Mutations in a minibinder designed against a HicB-like antitoxin protein

The target is a HicB-like antitoxin of toxin-antitoxin system domain-containing protein from Colwelliaceae, or possibly one domain of it.

Target sequence: MRFPIVLLFNPEKNDYKITVPDMPGCECRAKTMDMGLNEIIAVIESHLSLLAEYSEDIPKASTFETHVSKMEYRGGVWAVVDIDITPFLGKSHKINVTLPELLIKKIDERVATDAEHKTRSGFLATAAINELKNQL

Starting binder sequence: MSLAEQLRRMYEEAAARNPAEDAFHMLVSIFRNLMEIATPKEQEELRVMFRQLLAENRPERAREEAAARQ

Backbone model:
């Protein structure tokens, strides 16, 4: 999922404040933009991890066009961070599903050859996330 | 004032100045920051308070509170 972030230079402190409009309060300060970009990713992941721990919904990513006119972000540098939200969708539960036999074989062939999809359940989870992104 | 009481106070100030959705994410952020400086005993108190605040501010509760205000 792609979240907009804004970096604002503070000449009095000679540093950057990085904020996340979709997660108010997620922020950090850093001397360089590069350090700030690295730190804010960790802050976002910690925020999402807490939401997942307490069974809360992940915030929807907005566009920077939604926020660009706000006075609090005036003069800021906008960027987009791509976060793999799969770990934050909650605890895994075992469920029983019925699928066509040929489809199961095709899934198992993909899982056997693709390091990114190590298990049948991992493949199904990724496919479901992708389908839900199209419906959102 | 305990860290748990600080969590509630800081959240209430955020909720008074911000839309409910924004105040919710601010609550999560305040909790995370306080947990970083807390002792293990304080962390447990913070978790109890955080769960209370989450229960008070779920979408169902926000709808009930809006109806109560008329």
């Amino acid at each position: 999922m792609r979240f907009p972030i804004v970096l604002l230079f503070n000449p009095e402190k000679n540093d950057y404040k990085i904020t996340v409009p979709d997660m108010p309060g997620c922020e950090c300060r850093a001397k360089t933009m590069d350090m700030g970009l690295n730190e804010i990713i960790a802050v976002i992941e910690s925020h999402l991890s807490l939401l997942a721990e307490y069974s809360e919904d992940i915030p929807k990513a907005s566009t920077f066009e939604t926020h660009v006119s706000k006075m609090e972000y005036r003069g800021g540098v906008w960027a987009v961070v791509d976060i793999d939200i799969t770990p934050f969708l909650g605890k895994s539960h075992k469920i029983n599903v019925t699928l066509p036999e040929l489809l199961i074989k095709k899934i198992d062939e993909r899982v056997a050859t693709d390091a990114e999809h190590k298990t049948r359940s991992g493949f199904l989870a990724t496919a479901a996330i992708n389908e839900l992104k199209n419906q959102l | 004032m305990s860290l748990a009481e600080q969590l509630r106070r800081m959240y209430e100030e955020a909720a008074a100045r911000n839309p409910a959705e924004d105040a919710f994410h601010m609550l999560v952020s305040i909790f995370r920051n306080l947990m970083e400086i807390a002792t293990p005993k304080e962390q447990e108190e913070l978790r109890v308070m955080f769960r209370q605040l989450l229960a008070e501010n779920r979408p169902e509760r926000a709808r009930e509170e809006a109806a109560a205000r008329q």

All structures and effects on binding are a model's predictions, presumably plausible but not measured.

Step 1. D22S and R32G, both in binder helix 2, are together predicted to destabilize the complex greatly. In the starting design, D22 rests against target P24, and R32 lies along target S46 and L50. The variant cannot be placed reliably on the target. Glycine removes the long arginine side chain and tends to weaken helices, which may explain the loss, although D22S could also contribute. The starting design remains the running best.

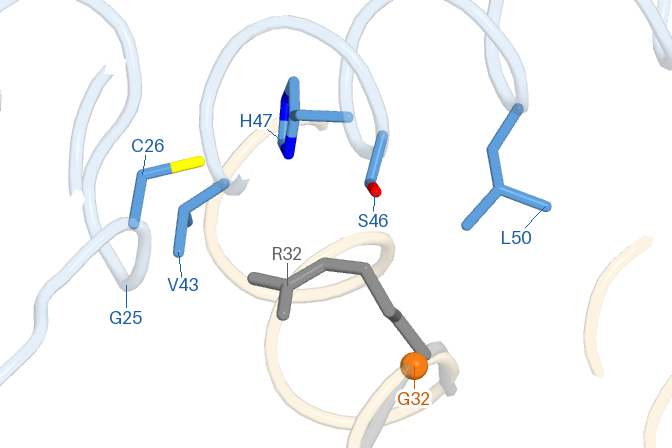
Binder R32G near target S46, H47 and L50, with the old side chain in gray, the new one in orange and target residues in blue. In every panel, a dashed line is a polar contact in that particular model; the description keeps to bonds found in a majority of the models.

Step 2. M26Y in helix 2 leaves predicted binding about the same and is not kept. Like methionine, tyrosine contacts target P24 and forms a backbone-to-backbone hydrogen bond with it. The ring also reaches target G25, but this extra contact with the loop brings no evident benefit.

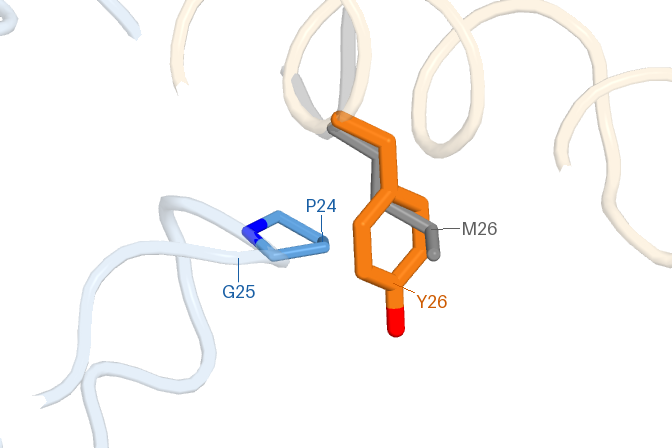
Binder M26Y beside target P24 and G25.

Step 3. A62R in helix 3 gives a predicted gain and enters the running best. Alanine has no consistent contact with the target, whereas the longer, positively charged arginine forms a salt bridge with E56 in a target loop. This pairing appears to outweigh the loss of a hydrogen bond from binder S29 to the backbone of target C26.

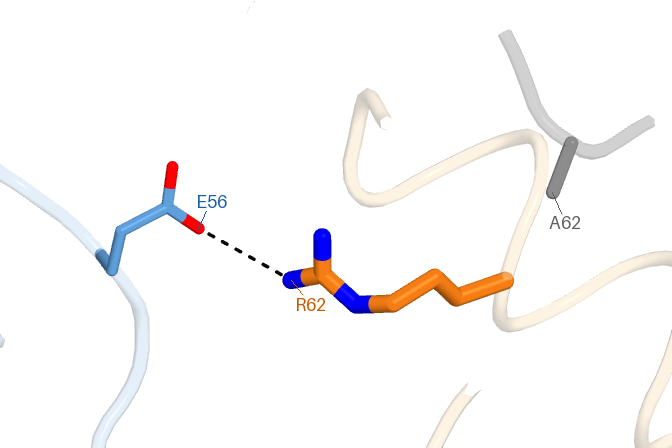
Binder A62R with target E56.

Step 4. With F31L in helix 2, the design is much less likely to bind, by the model, and the mutation is discarded. In the running best, the phenylalanine ring sits against L50 and Y54 on a target helix. The variant has no dependable modelled position, so its contacts are unknown. Leucine is also hydrophobic, but may lack the reach or shape to cover this surface.

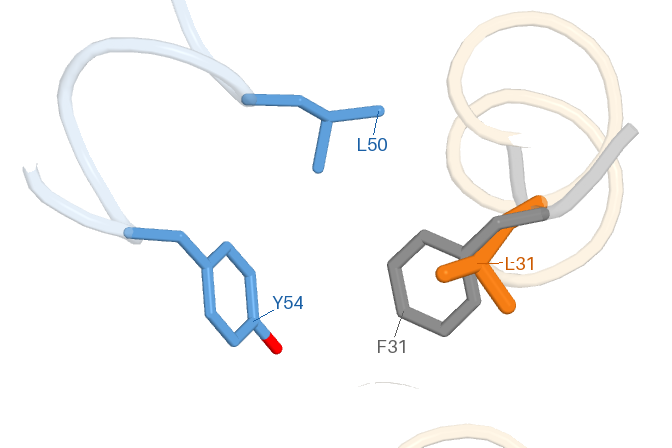
Binder F31L next to target L50 and Y54.

Step 5. The helix 3 pair R47Y and F50L produces a large predicted loss and is not retained. Beforehand, R47 only grazes target Y54, while F50 packs against it; afterwards, the model finds no convincing arrangement of the two chains. Loss of the aromatic contact at binder position 50 is a plausible cause, but the effects of the two mutations cannot be separated.

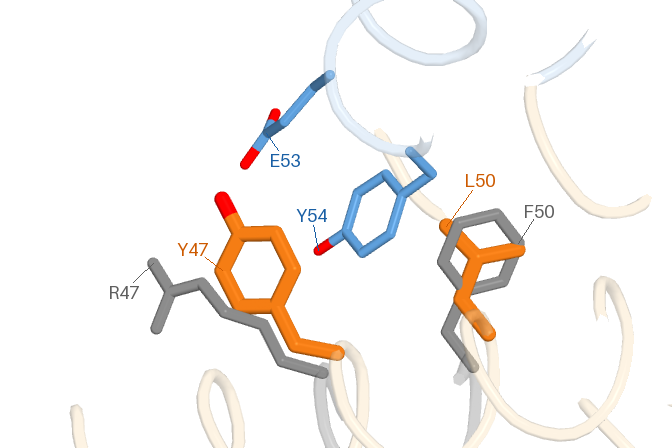
Binder R47Y and F50L with target E53 and Y54.

Step 6. R47F and R62F, both in helix 3, are predicted to destabilize the complex severely, and the running best is unchanged. They replace an arginine at the edge of target Y54 and the arginine paired with target E56, leaving the binder's placement uncertain. Phenylalanine cannot form a salt bridge, and hydrophobic rings may be poorly suited to these positions. Either mutation could be responsible.

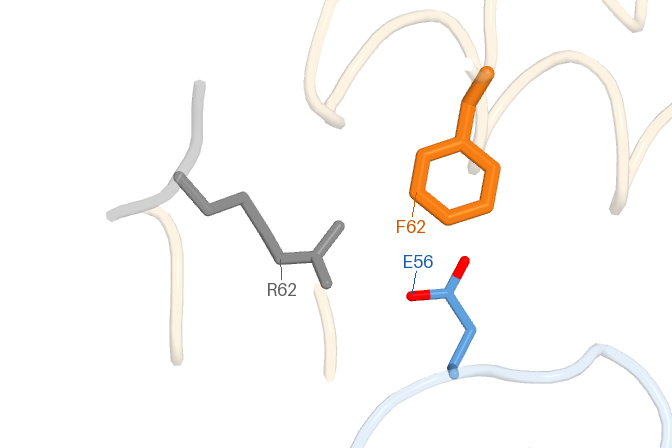
Binder R62F near target E56.

Step 7. Combining S2T, in the N-terminal loop, with M26P, in helix 2, makes binding far less likely in the model, so neither is kept. S2 has no regular contact with the target, whereas the backbone of M26 hydrogen-bonds to target P24. No reliable complex emerges for the variant. Proline is the likelier cause, although it is not tested alone, because it lacks the amide hydrogen needed for that bond and can distort a helix.

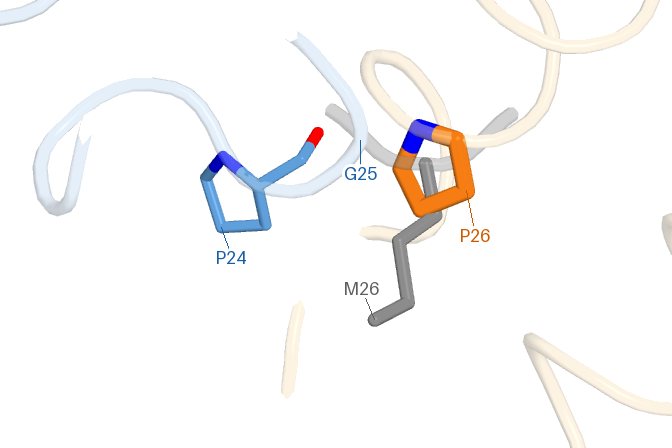
Binder M26P beside target P24 and G25.

Step 8. M26Y, now made in the design carrying A62R, is essentially neutral for predicted binding and is not adopted. Tyrosine again preserves the interactions with target P24 and extends to G25. Elsewhere, binder S29 gains hydrogen bonds to the backbone of target P24 and C26, while binder H25 loses its packing against target H47. Position 26 seems to tolerate a larger side chain when the backbone hydrogen bond survives.

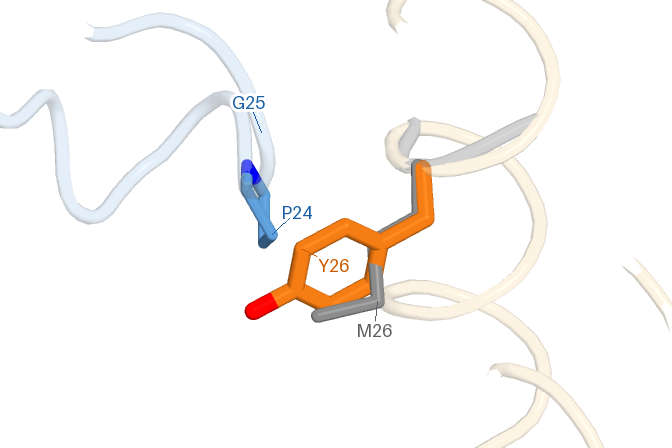
Binder M26Y with target P24 and G25.

Step 9. F24R in helix 2 is predicted to stabilize the complex and joins A62R in the running best. Phenylalanine lies against target L51 and E56, placing a nonpolar ring beside an acidic side chain. Arginine instead forms a salt bridge with E56 and a hydrogen bond to the backbone of target D57. A positively charged hydrogen-bond donor appears to suit this acidic loop well enough to offset the lost contact with L51.

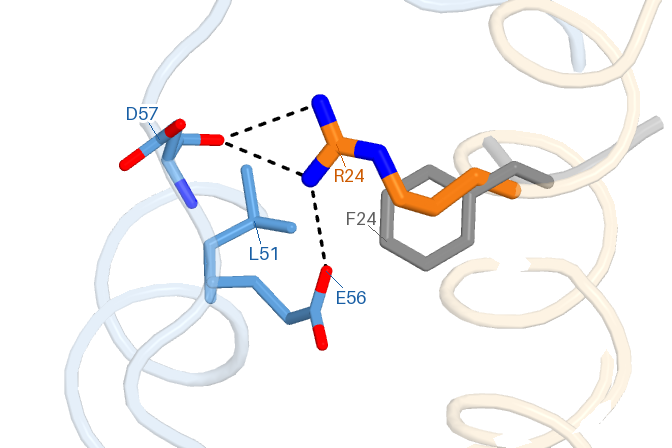
Binder F24R among target L51, E56 and D57.

Step 10. A large predicted loss follows R47N and R51A in helix 3, and both are dropped. N47 still skims target Y54, A51 still packs against it, and binder S29 gains a hydrogen bond to the backbone of target G25. The contacts therefore do not explain the result. One possibility is that removing positive charge weakens attraction to the acidic region around target Y54.

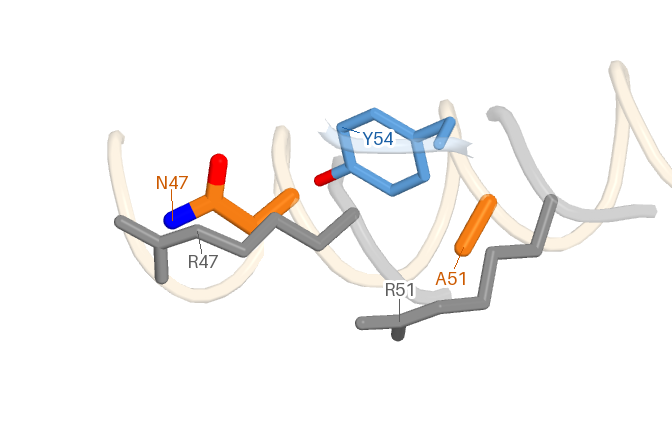
Binder R47N and R51A near target Y54.

Step 11. D22E and H25V in helix 2 leave the design much less likely to bind, by the model, and are not carried forward. In the running best, binder D22 touches target P24, while H25 nestles among target M23, P24, H47 and P59 and hydrogen-bonds to H47. The variant's binding mode is unresolved. Valine is shorter than histidine and has no side-chain hydrogen-bonding group, so it probably fits this site poorly, though a contribution from D22E cannot be excluded.

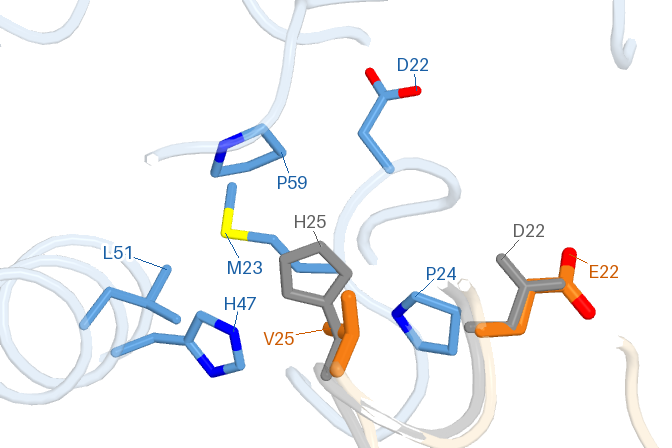
Binder D22E and H25V with target M23, P24, H47 and P59.

Step 12. F31M in helix 2 makes no appreciable difference to predicted stability, and the running best keeps F31. Methionine maintains the contact with target L50. Binder V28 and F50 gain contacts with target L51 and L50, respectively, and binder S29 hydrogen-bonds to the backbone of target G25. In exchange, binder R32 loses its contact with target L50, and binder R58 its salt bridge with target E56. Being longer and more flexible than leucine, methionine may better fill the space left by the ring.

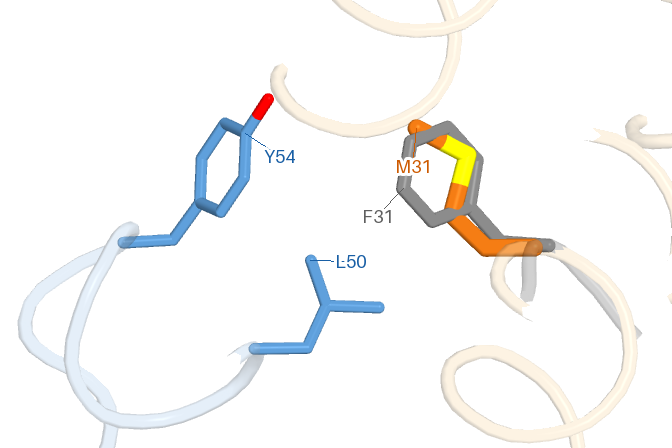
Binder F31M next to target L50 and Y54.

Step 13. F50T and R58N in helix 3 are predicted to destabilize the complex strongly and are set aside. Threonine still meets target Y54 but offers no aromatic surface, and asparagine reduces the salt bridge with target E56 to a marginal contact. Among other shifts, binder H25 trades target M23 and P24 for L51, binder R24 loses its hydrogen bond to target D57, and binder E21 approaches the like-charged D57. The disturbance thus extends into helix 2, but cannot be assigned to either mutation alone.

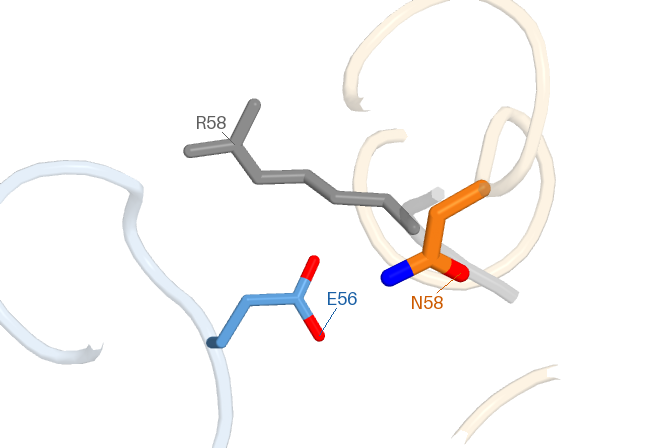
Binder R58N with target E56.

Step 14. F50Y in helix 3 brings a large predicted loss, so phenylalanine stays. Both rings pack against target Y54, and the contacts give no explanation. The added hydroxyl may be crowded, or may be buried without a hydrogen-bond partner.

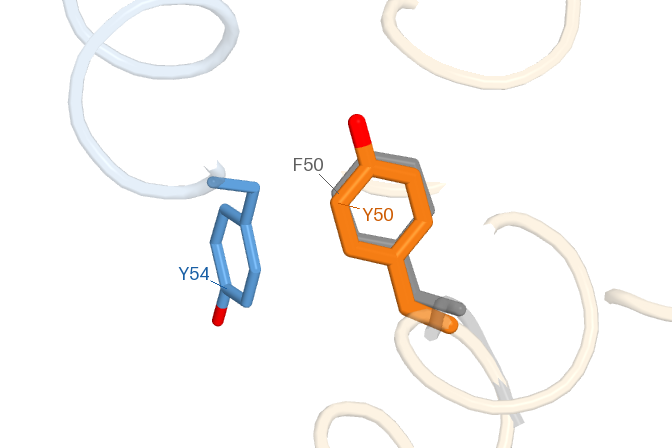
Binder F50Y beside target Y54.

Step 15. By the model, R51I in helix 3 makes binding much less likely, and it is not kept. Isoleucine retains the contact with target Y54, and binder S29 gains a hydrogen bond to target H47, so no missing contact accounts for the outcome. Together with step 10, this suggests that position 51 contributes more than packing, perhaps through its positive charge.

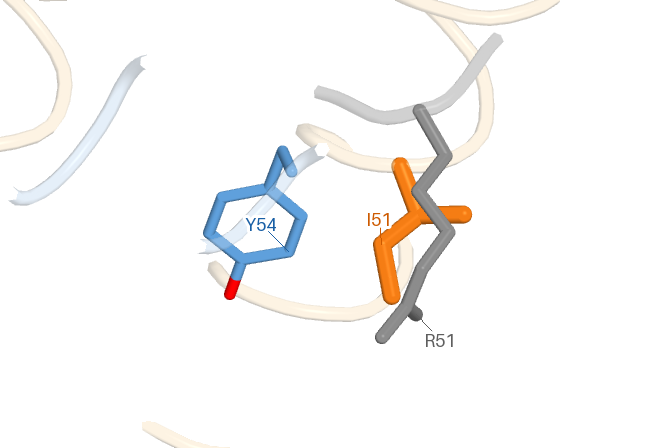
Binder R51I beside target Y54.

Step 16. S29A in helix 2 and R51K in helix 3 together yield a predicted gain, and both enter the running best. Alanine stays against target G25 but gives up the hydrogen bond to the backbone of target C26. Lysine only brushes target Y54, consistent with charge mattering more than close packing at position 51. Binder R61 also gains a salt bridge with target E56, which may contribute, but neither mutation can be credited individually.

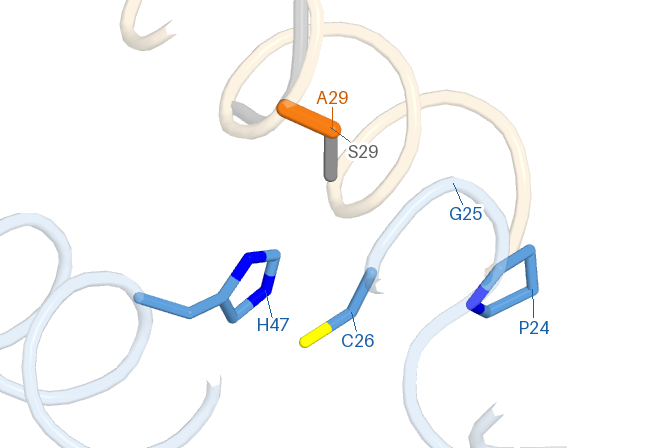
Binder S29A with target P24, G25, C26 and H47.

The best design overall carries F24R, S29A, R51K and A62R. By the model, it is far more likely to bind than the starting design, and its interface is predicted with confidence.

Final binder sequence: MSLAEQLRRMYEEAAARNPAEDARHMLVAIFRNLMEIATPKEQEELRVMFKQLLAENRPERRREEAAARQ

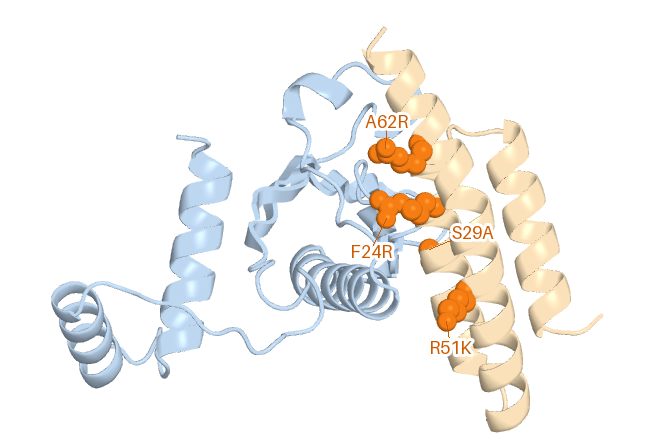
The whole final complex, with the target in pale blue, the binder in pale orange and side chains that differ from the start as orange spheres.

The predictions favor a binder that presents long, positively charged side chains to the target's acidic E56–D57 loop. Arginine gives a predicted gain on its own at binder positions 24 and 62. In the final model, however, the salt bridges to E56 come from binder R24, R58 and R61, so local positive charge may matter more than a particular pairing. Near target M23–G25, the favored binder has D22 against target P24, a histidine at position 25 that also bonds to target H47, a free backbone amide at 26 (methionine or tyrosine), and a small residue at 29.

Against the target helix bearing L50 and Y54, the predictions favor hydrophobic packing from binder V28, F31, F50 and L54, flanked by R32 and a basic residue at 51. Methionine is tolerated at 31. The clearest choices to avoid are leucine at 31, tyrosine at 50 and isoleucine at 51, each a large predicted loss by itself. Valine at 25, proline at 26, glycine at 32 and neutral replacements for the arginines at 47, 58 and 62 also look unfavorable, although that evidence comes only from paired mutations.